# Substitutions in an antibody Fv against a Hyphomicrobiales ArsR family regulator

The surface covered by the binder was a patchwork of helices and loops, where exposed hydrophobic side chains lay among arginines and acidic residues. It belonged to an ArsR family transcriptional regulator from Hyphomicrobiales, and the binder was an antibody Fv of 239 residues.

Target sequence: MSFASRLEEEARLVILRVLAEQPDLRVNSSMLRDELDALWGINRTRDWLHVQLGWLAEMGAITVQDVATVKIATLTARGLDHVERRIVLPGVKRPSPPEA

Starting design: VH: EVQLVESGGGLVQPGGSLRLSCAASGFTFSTAYMNWVRQAPGKGLEWVGEIASNKKVTTTHYAESVKGRFTISRDDSKNSLYLQMNSLKTEDTAVYYCARHDFYKDSDDYYSGGFDPWGQGTTVTVSS VL: DIVMTQTPLSLSVTPGQPASISCKSSQSLVADDGYTFLNWVLQKPGQSPQRLIYEASTRASGVPDRFSGSGSGTDFTLKISRVEAEDVGVYYCMQDLLFKTFGQGTKLEIK

Folding the sequences together gives this model.
């Protein structure tokens, strides 16, 4: 697996985790980009992020709404179940097992 | 015993509506991913849609051929899955099956085990 | 959508002889860790569908070992080493990587 592919899988997991932490399970793409950069060291363009959101939406992990020049991502049951280790979504990094 | 039983099929005219039910037993229904699959007479299987649920979120997804006309819902207190079919067309004539998307644990991860169980099916005929 | 194509669409086999069914997907069904999102489903005459094989090669509980699944990437095969009368029915491959798509089905009959 290439480094670029590994980075995409990690970014996809981070996106789902950020959504899962929100009370309404949604975040706009500008805030997601800032979060990826600030807390996760993933410094990519907003267009790159929009590609990842499209991929996650195609897999059924999120839904996406277009609003002006940004996208609003909302976590689905499939996406949340992946974050909480109840199912595996291919192409998304697997969360670490809980504890010890 | 894990079991699914469909009901509610019948004869309906084009443009009409019909609601199918699927009664579940023998497993934890409230977090199960449930599917509808149909089979037109003499034809193969066609996926209709799914309802994915956990204790926080419930999400539906549909095949393009039924999007906007069909609605999948669930009632966890009755262990029941529903398919509301509106604006029915003759090409919706089929046997309709409910099926559980089974997941199994391998090490610390859960993976797809396909569909198990399937119900016995209920027949919908859309005809003038 | 991922398109699933089965060949042949019909197969007539003398009892005791092998049978082989091919299924091809329009894109890879294999995850980076080797898990494969390919299933085989059997529908016997007059019955509902039943799970036969999942993850390309894992037999469901109660499925005889004369059934085997194999393949990788986009090319998958179901084999029956010695066909018996109870094996008649329609065999479907199904992908569950990107929602669900079935192949057209392969009808197996006894000569």
């Amino acid at each position: 697996m290439s480094f670029a592919s590994r980075l995409e899988e990690e970014a996809r997991l981070v996106i789902l985790r950020v959504l899962a932490e929100q009370p309404d399970l949604r975040v706009n793409s500008s805030m997601l980009r800032d979060e990826l950069d600030a807390l996760w060291g993933i410094n990519r363009t907003r267009d790159w992020l929009h590609v990842q959101l499209g991929w996650l939406a195609e897999m059924g992990a999120i839904t996406v709404q277009d609003v002006a020049t940004v996208k609003i991502a909302t976590l689905t049951a499939r996406g949340l179940d992946h974050v909480e280790r109840r199912i595996v979504l291919p192409g998304v990094k697997r969360p670490s097992p809980p504890e010890a | 015993e894990v079991q699914l039983v469909e009901s509610g099929g019948g004869l309906v005219q084009p443009g009409g509506s019909l609601r199918l039910s699927c009664a579940a037993s023998g497993f934890t229904f409230s977090t199960a991913y449930m599917n509808w699959v149909r089979q037109a007479p003499g034809k193969g299987l066609e996926w209709v849609g799914e309802i994915a649920s956990n204790k926080k979120v419930t999400t539906t997804h549909y095949a393009e051929s039924v999007k906007g006309r069909f609605t999948i819902s669930r009632d966890d207190s009755k262990n029941s899955l529903y398919l509301q079919m509106n604006s029915l067309k003759t090409e919706d004539t089929a046997v309709y099956y409910c099926a559980r998307h089974d997941f199994y644990k391998d090490s610390d991860d859960y993976y797809s085990g396909g569909f198990d169980p399937w119900g016995q099916g209920t027949t919908v005929t859309v005809s003038s | 959508d991922i398109v699933m194509t089965q060949t042949p669409l019909s197969l007539s086999v003398t009892p005791g002889q092998p049978a082989s069914i091919s299924c091809k997907s329009s894109q890879s069904l294999v995850a980076d860790d080797g898990y494969t999102f390919l299933n085989w489903v059997l529908q016997k005459p007059g019955q509902s569908p039943q799970r036969l094989i999942y993850e390309a090669s894992t037999r469901a509980s109660g499925v005889p070992d004369r059934f085997s699944g194999s393949g990788s990437g986009t090319d998958f095969t179901l084999k029956i080493s010695r066909v018996e009368a109870e094996d008649v029915g329609v065999y479907y491959c199904m992908q569950d990587l990107l929602f669900k798509t079935f192949g057209q089905g392969t009808k197996l009959e006894i000569k």

All structures and binding effects described here were predicted, and none was measured. Binder residues carry the label VH or VL, and unlabelled residues belong to the target. Numbering runs sequentially along each chain and follows no antibody scheme. Each variant was built on the baseline, the best design up to that point, and compared with it.

## VH Y110N

In CDR-H3, VH Y110 lay against target R85 and R86 and shared a backbone hydrogen bond with V88. Asparagine here was computed to be unfavorable, and the tyrosine stayed. The variant could not be placed reliably on the target. Asparagine has the same backbone groups, so the ring probably helped hold the loop where that bond could form.

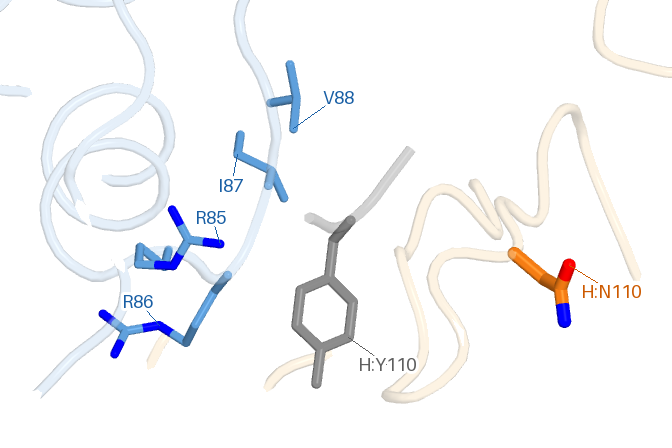
VH Y110N laid onto the baseline pose, with the old side chain in gray, the new one in orange and target R85, R86, I87 and V88 in blue. Only one of the repeated predictions is pictured each time, with dashes for its possible hydrogen bonds; some don't hold up in repeat predictions, and the text doesn't count them.

## VH N54W + VL D32E

VH N54, in CDR-H2, hydrogen-bonded to target D81 and the backbone of A77, while VL D32, in CDR-L1, sat near the like charge of target E9. The pair scored below the baseline and was dropped. No dependable pose emerged. Tryptophan may have crowded a compact polar site, and glutamate kept the negative charge, but their effects were not separated.

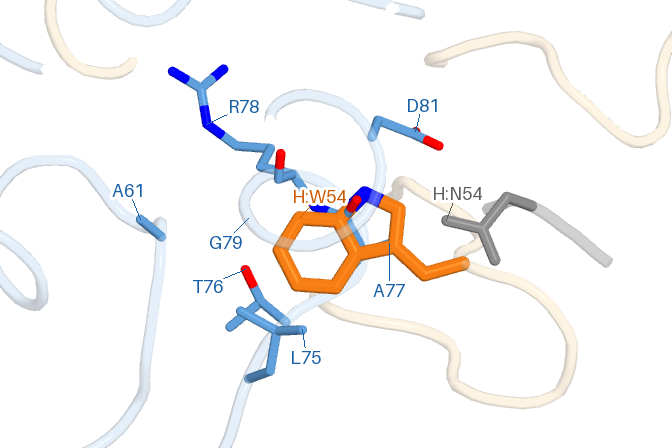
VH N54W laid onto the baseline pose, among target residues including T76, A77, R78 and D81.

## VH F103Y + VH Y111T

Both positions lay in CDR-H3, where VH F103 rested on target I87 and VH Y111 touched V88 and R94, hydrogen-bonding to the latter. Together the substitutions were computed to be unfavorable, and neither was kept. The binding geometry was uncertain. Threonine may have been too short to reach R94, or the added hydroxyl may have suited I87 poorly.

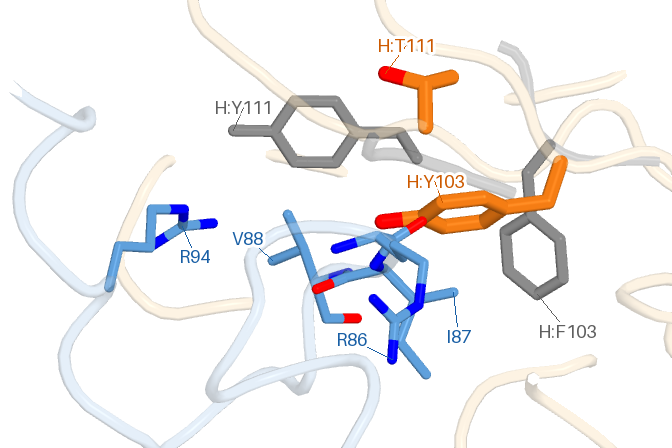
VH F103Y + VH Y111T superimposed on the baseline pose beside target R86, I87, V88 and R94.

## VH N54Y

Tyrosine replaced the small amide that linked target D81 and the A77 backbone. This variant scored below the baseline, which remained the starting design. Although it gave no trustworthy pose, the single substitution suggested that a large ring could not reproduce the short-range hydrogen bonds of asparagine, in keeping with the tryptophan variant.

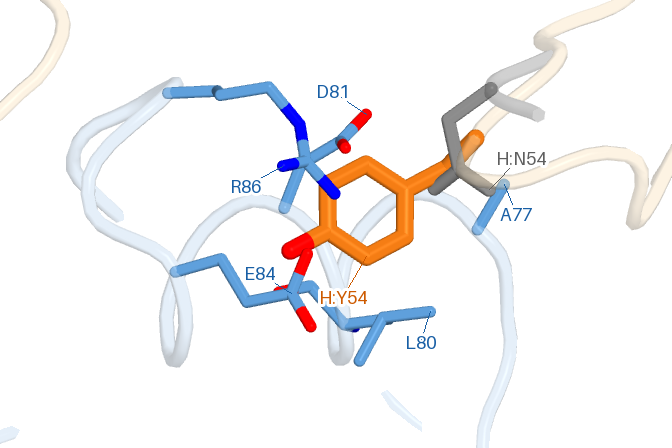
VH N54Y laid onto the baseline pose near target A77, L80, D81, E84 and R86.

## VH K56R

VH K56, in CDR-H2, leaned on target L80 and formed a salt bridge with E84. Arginine was computed to be favorable and entered the baseline. It kept the L80 contact, added L25, and exchanged the salt bridge for hydrogen bonds to the backbone of A20 and Q22. Its longer reach and several hydrogen-bond donors probably let it span carbonyls that lysine could not.

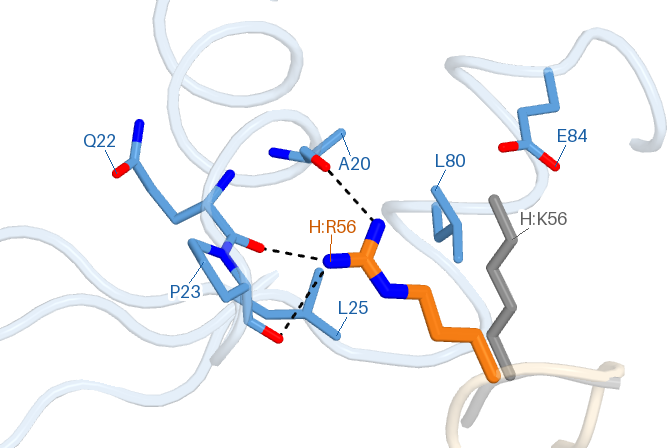
VH K56R with target A20, Q22, P23, L25, L80 and E84.

## VH V57F + VL L98H

In the new baseline, VH V57 of CDR-H2 nestled against target L25 and A77, and VL L98 of CDR-L3 touched M59. The variant scored far below the baseline and was discarded. Its placement was too uncertain for contacts to be read. Phenylalanine may have overfilled the valine's space, though a cost from histidine beside M59 could not be excluded.

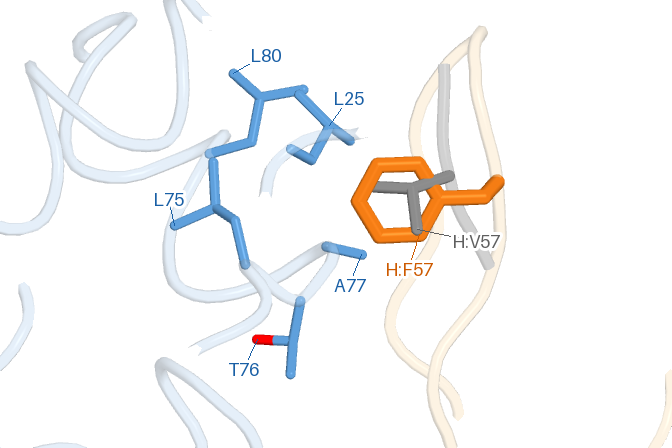
VH V57F with target L25, L75, T76, A77 and L80.

## VH Y111A

This substitution removed the ring that covered target V88 and the hydroxyl that bonded to R94. It was computed to be unfavorable, so tyrosine was retained. Alanine made no lasting contact. VH Y110 gained a contact with R85 but lost its backbone bond to V88, and VH D109 also came away from V88. The tyrosine therefore seemed to seat the neighboring stretch of CDR-H3 as well as making its own contacts.

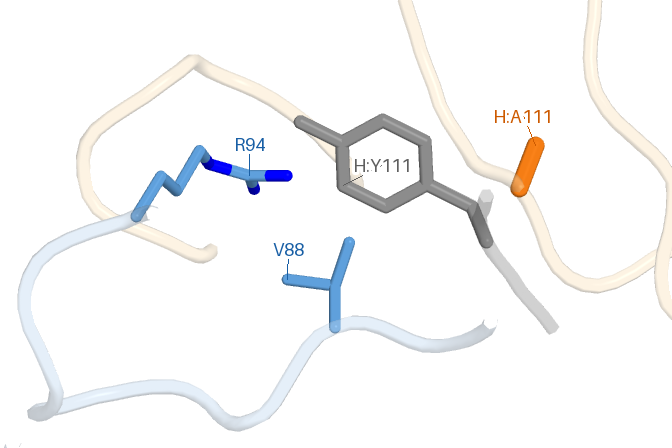
VH Y111A with target V88 and R94.

## VH T58V + VL L98K

VH T58, in CDR-H2, had no persistent contact with the target, and VL L98 lay on target M59. This combination scored far above the baseline, and both substitutions were carried forward. Lysine kept the M59 contact and added a salt bridge to E58, while VL L97 also reached M59. The valine made no stable contact but might have influenced the shape of its loop. Neither substitution could be credited alone.

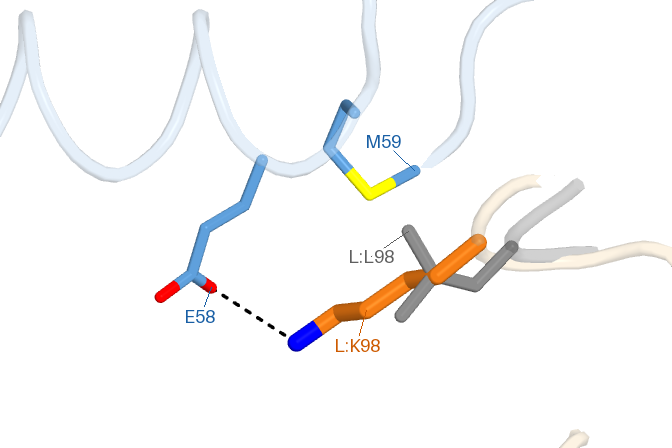
VL L98K with target E58 and M59.

## VL K98P

Proline replaced the lysine that paired with target E58 and rested on M59. The result was computed to be about neutral, and lysine stayed. Proline touched M59 and R78 and formed no salt bridge. Either the bridge contributed little, or the new packing and a stiffer loop made up for it.

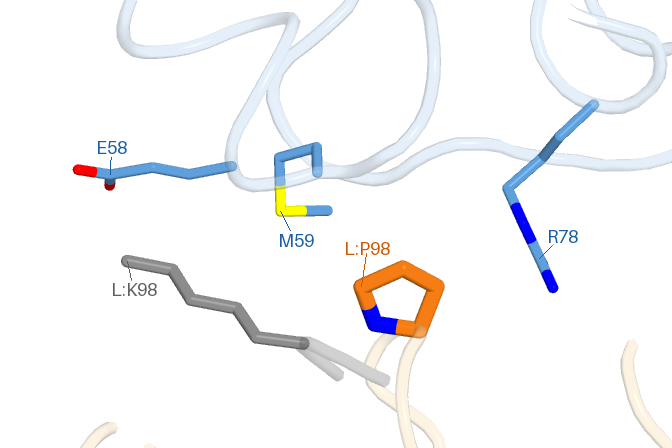
VL K98P with target E58, M59 and R78.

## VH Y33R + VH F103Q

VH Y33, in CDR-H1, lay against target R78 and I87 and hydrogen-bonded to D81, and VH F103 also touched I87. Replacing both was computed to be strongly unfavorable, and the baseline stood. No reliable complex was obtained. Likely causes were the loss of aromatic cover over I87 and a new positive charge near R78, in unknown proportions.

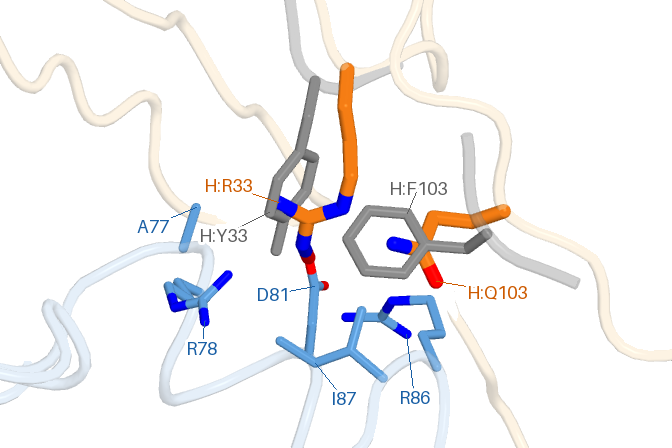
VH Y33R + VH F103Q with target A77, R78, D81, R86 and I87.

## VL K100F

VL K100, in CDR-L3, held its positive charge close to that of target R78. With phenylalanine there, the variant scored above the baseline and replaced it. The ring only grazed R78, but VH H101 gained a hydrogen bond to that arginine and VL F99 settled against it. The benefit probably came from removing repulsion, which let other binder residues engage R78.

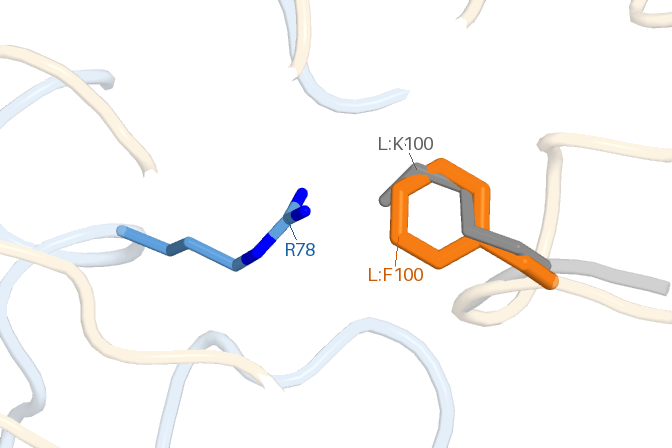
VL K100F with target R78.

## VH Y33M + VH Y111N

VH Y33 hydrogen-bonded to target D81 while contacting R78 and I87, and VH Y111 bonded to R94 while contacting V88. The double substitution scored far below the baseline and was set aside. Methionine retained only R78, and asparagine had no consistent partner.

Nearby, VH N54 lost its packing against D81, VH D108 its backbone hydrogen bond to R85, and VH D109 its contact with V88. VH K105 gained a backbone bond to R86 and a contact with V88, but approached the like charge of R94. Losing both tyrosines appeared to unsettle the VH interface well beyond the two sites.

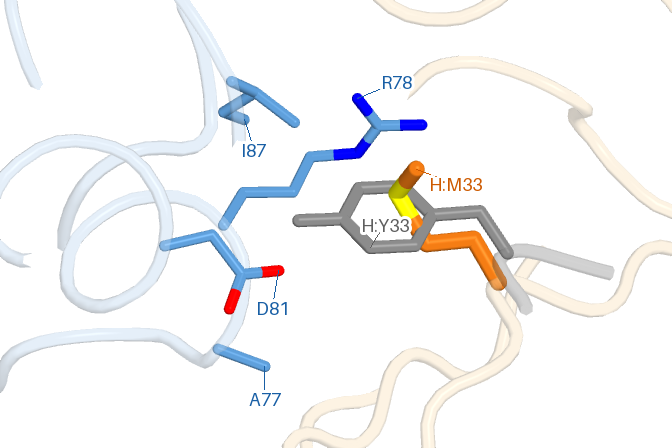
VH Y33M with target A77, R78, D81 and I87.

## VL D32S

VL D32 touched target S2 and remained near the negative charge of E9. Serine scored about level with the baseline and was not adopted. It hydrogen-bonded to E9, and VL D33 gained packing against R94. These contacts looked more complementary and did not explain the lack of a gain.

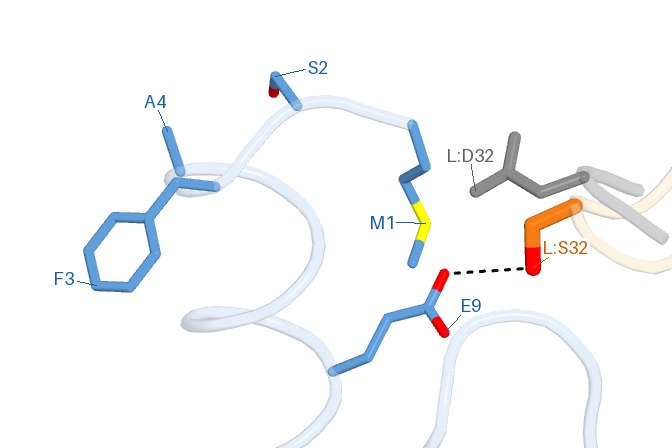
VL D32S with target M1, S2, F3, A4 and E9.

## VH Y110N on the updated baseline

By this stage VH Y110 rested on target R86 and still shared its backbone bond with V88. Asparagine was again computed to be unfavorable and was left out. It held no stable contact, and both VH H101 and VL F99 lost their interactions with R78. This suggested that the tyrosine helped position other parts of the interface.

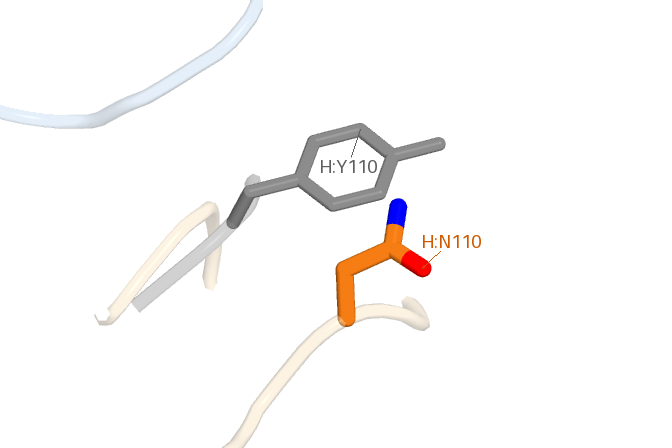
VH Y110N with the baseline binder laid onto the variant's pose and no target residue near enough to be drawn.

## VH R56F + VL K98Y

VH R56 bonded to the backbone of target A20 and Q22 and lay across L25 and L80. VL K98 touched W55 and M59 and paired with E58. The two aromatic replacements scored far below the baseline, and neither was kept.

Phenylalanine retained only L80, and VH V57 lost L25. Tyrosine lay against E58 and M59 without a salt bridge. Since proline had given up that bridge at no clear cost, the lost arginine bonds were the likelier cause, although the pairing left this unproven.

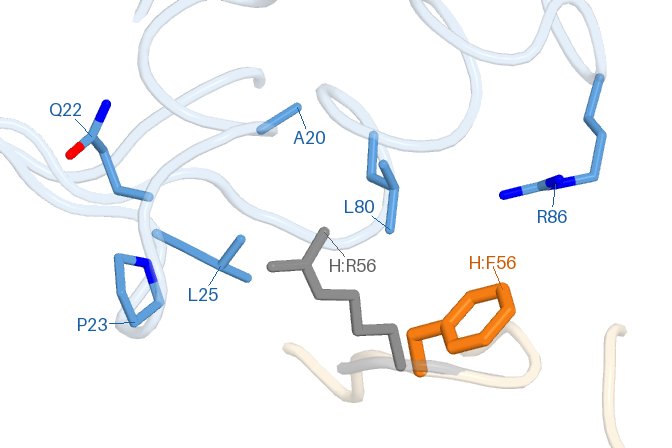
VH R56F with target A20, Q22, P23, L25, L80 and R86.

## VL A31D + VL K98L

VL A31, in CDR-L1, touched target F3, while VL K98 contacted W55, E58 and M59. The pair was computed to be roughly neutral, leaving the baseline unchanged. Aspartate kept F3 and formed a salt bridge with R94, against which VH Y111 and VL D33 also gained packing. Leucine kept only M59. A gain at one site may have offset a loss at the other, or both effects may have been small.

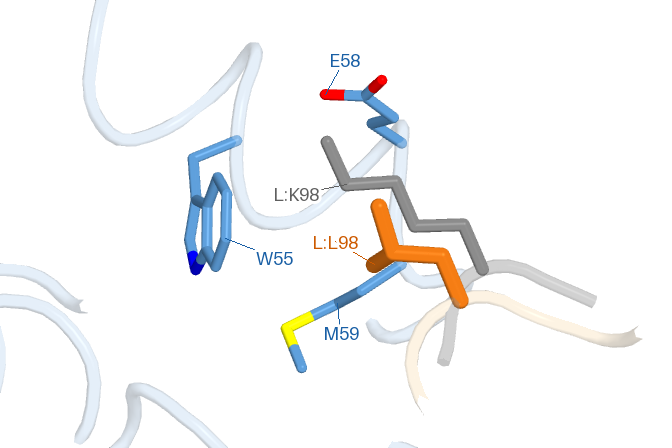
VL K98L with target W55, E58 and M59.

## VL D32S + VL L97F

VL D32 lay beside target S2 and E9, and VL L97, in CDR-L3, touched F3 and P90. This variant scored above the baseline, and both substitutions were kept. Serine contacted M1 and hydrogen-bonded to E9, while phenylalanine spanned M59 and P90. VL A31 also gained a contact with P90, and VL F99 with M59. Serine alone had been neutral on the same baseline, so the gain probably depended on the larger ring filling this hydrophobic patch, alone or in concert with serine.

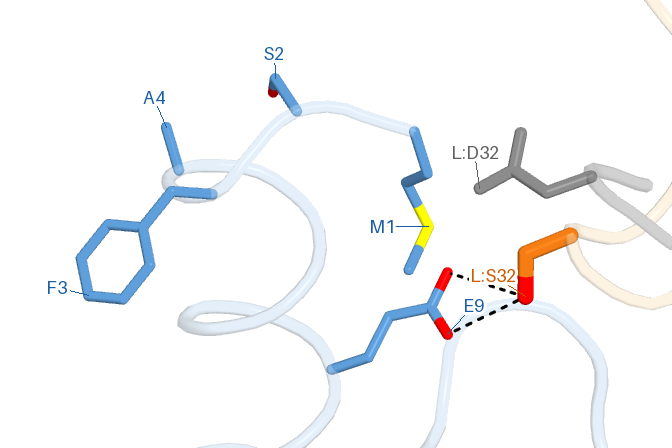
VL D32S in the paired variant, with target M1, S2, F3, A4 and E9.

## The resulting design

The best design of the series carried VH K56R + VH T58V + VL D32S + VL L97F + VL L98K + VL K100F. It scored far above the starting design, and its interface was predicted with confidence.

Final design: VH: EVQLVESGGGLVQPGGSLRLSCAASGFTFSTAYMNWVRQAPGKGLEWVGEIASNKRVVTTHYAESVKGRFTISRDDSKNSLYLQMNSLKTEDTAVYYCARHDFYKDSDDYYSGGFDPWGQGTTVTVSS VL: DIVMTQTPLSLSVTPGQPASISCKSSQSLVASDGYTFLNWVLQKPGQSPQRLIYEASTRASGVPDRFSGSGSGTDFTLKISRVEAEDVGVYYCMQDFKFFTFGQGTKLEIK

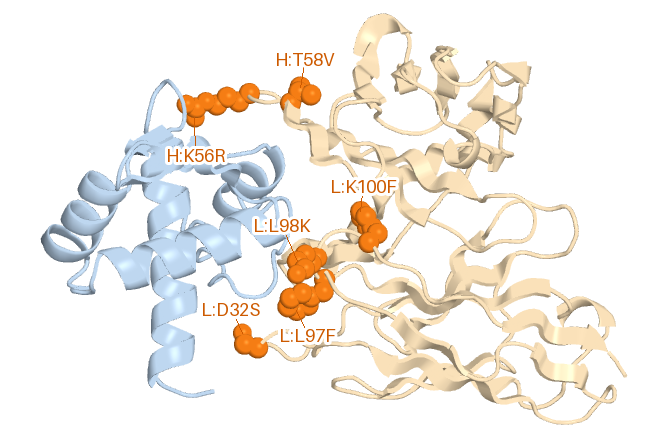
The whole final complex, with the target in pale blue, the binder in pale orange and the side chains that differ from the start as orange spheres.

## What the predictions favored against this target

On VH, the predictions favored aromatic residues along the target stretch from R78 to R94. Single substitutions supported tyrosine at both VH 110 and VH 111, around target V88. VH Y33 and VH F103 covered I87, although they were changed only in pairs. CDR-H2 did best with side chains able to hydrogen-bond to the target backbone: a compact asparagine at VH 54 and a long arginine at VH 56. Valines at VH 57 and VH 58 accompanied them, with neither tested alone.

On VL, the preferred arrangement placed an uncharged residue at VL 100 beside target R78 and phenylalanine at VL 97 across M59 and P90, together with serine at VL 32 near E9. VL 98 accepted lysine or proline, both touching M59, so its salt bridge to E58 appeared optional.

The changes to avoid, by these predictions, were shortening the CDR-H3 tyrosines at VH 110 and VH 111, putting a bulky ring at VH 54 and leaving a positive charge beside target R78. Paired substitutions also argued, less directly, against aromatic rings at VH 56 or VH 57 and against giving up VH Y33.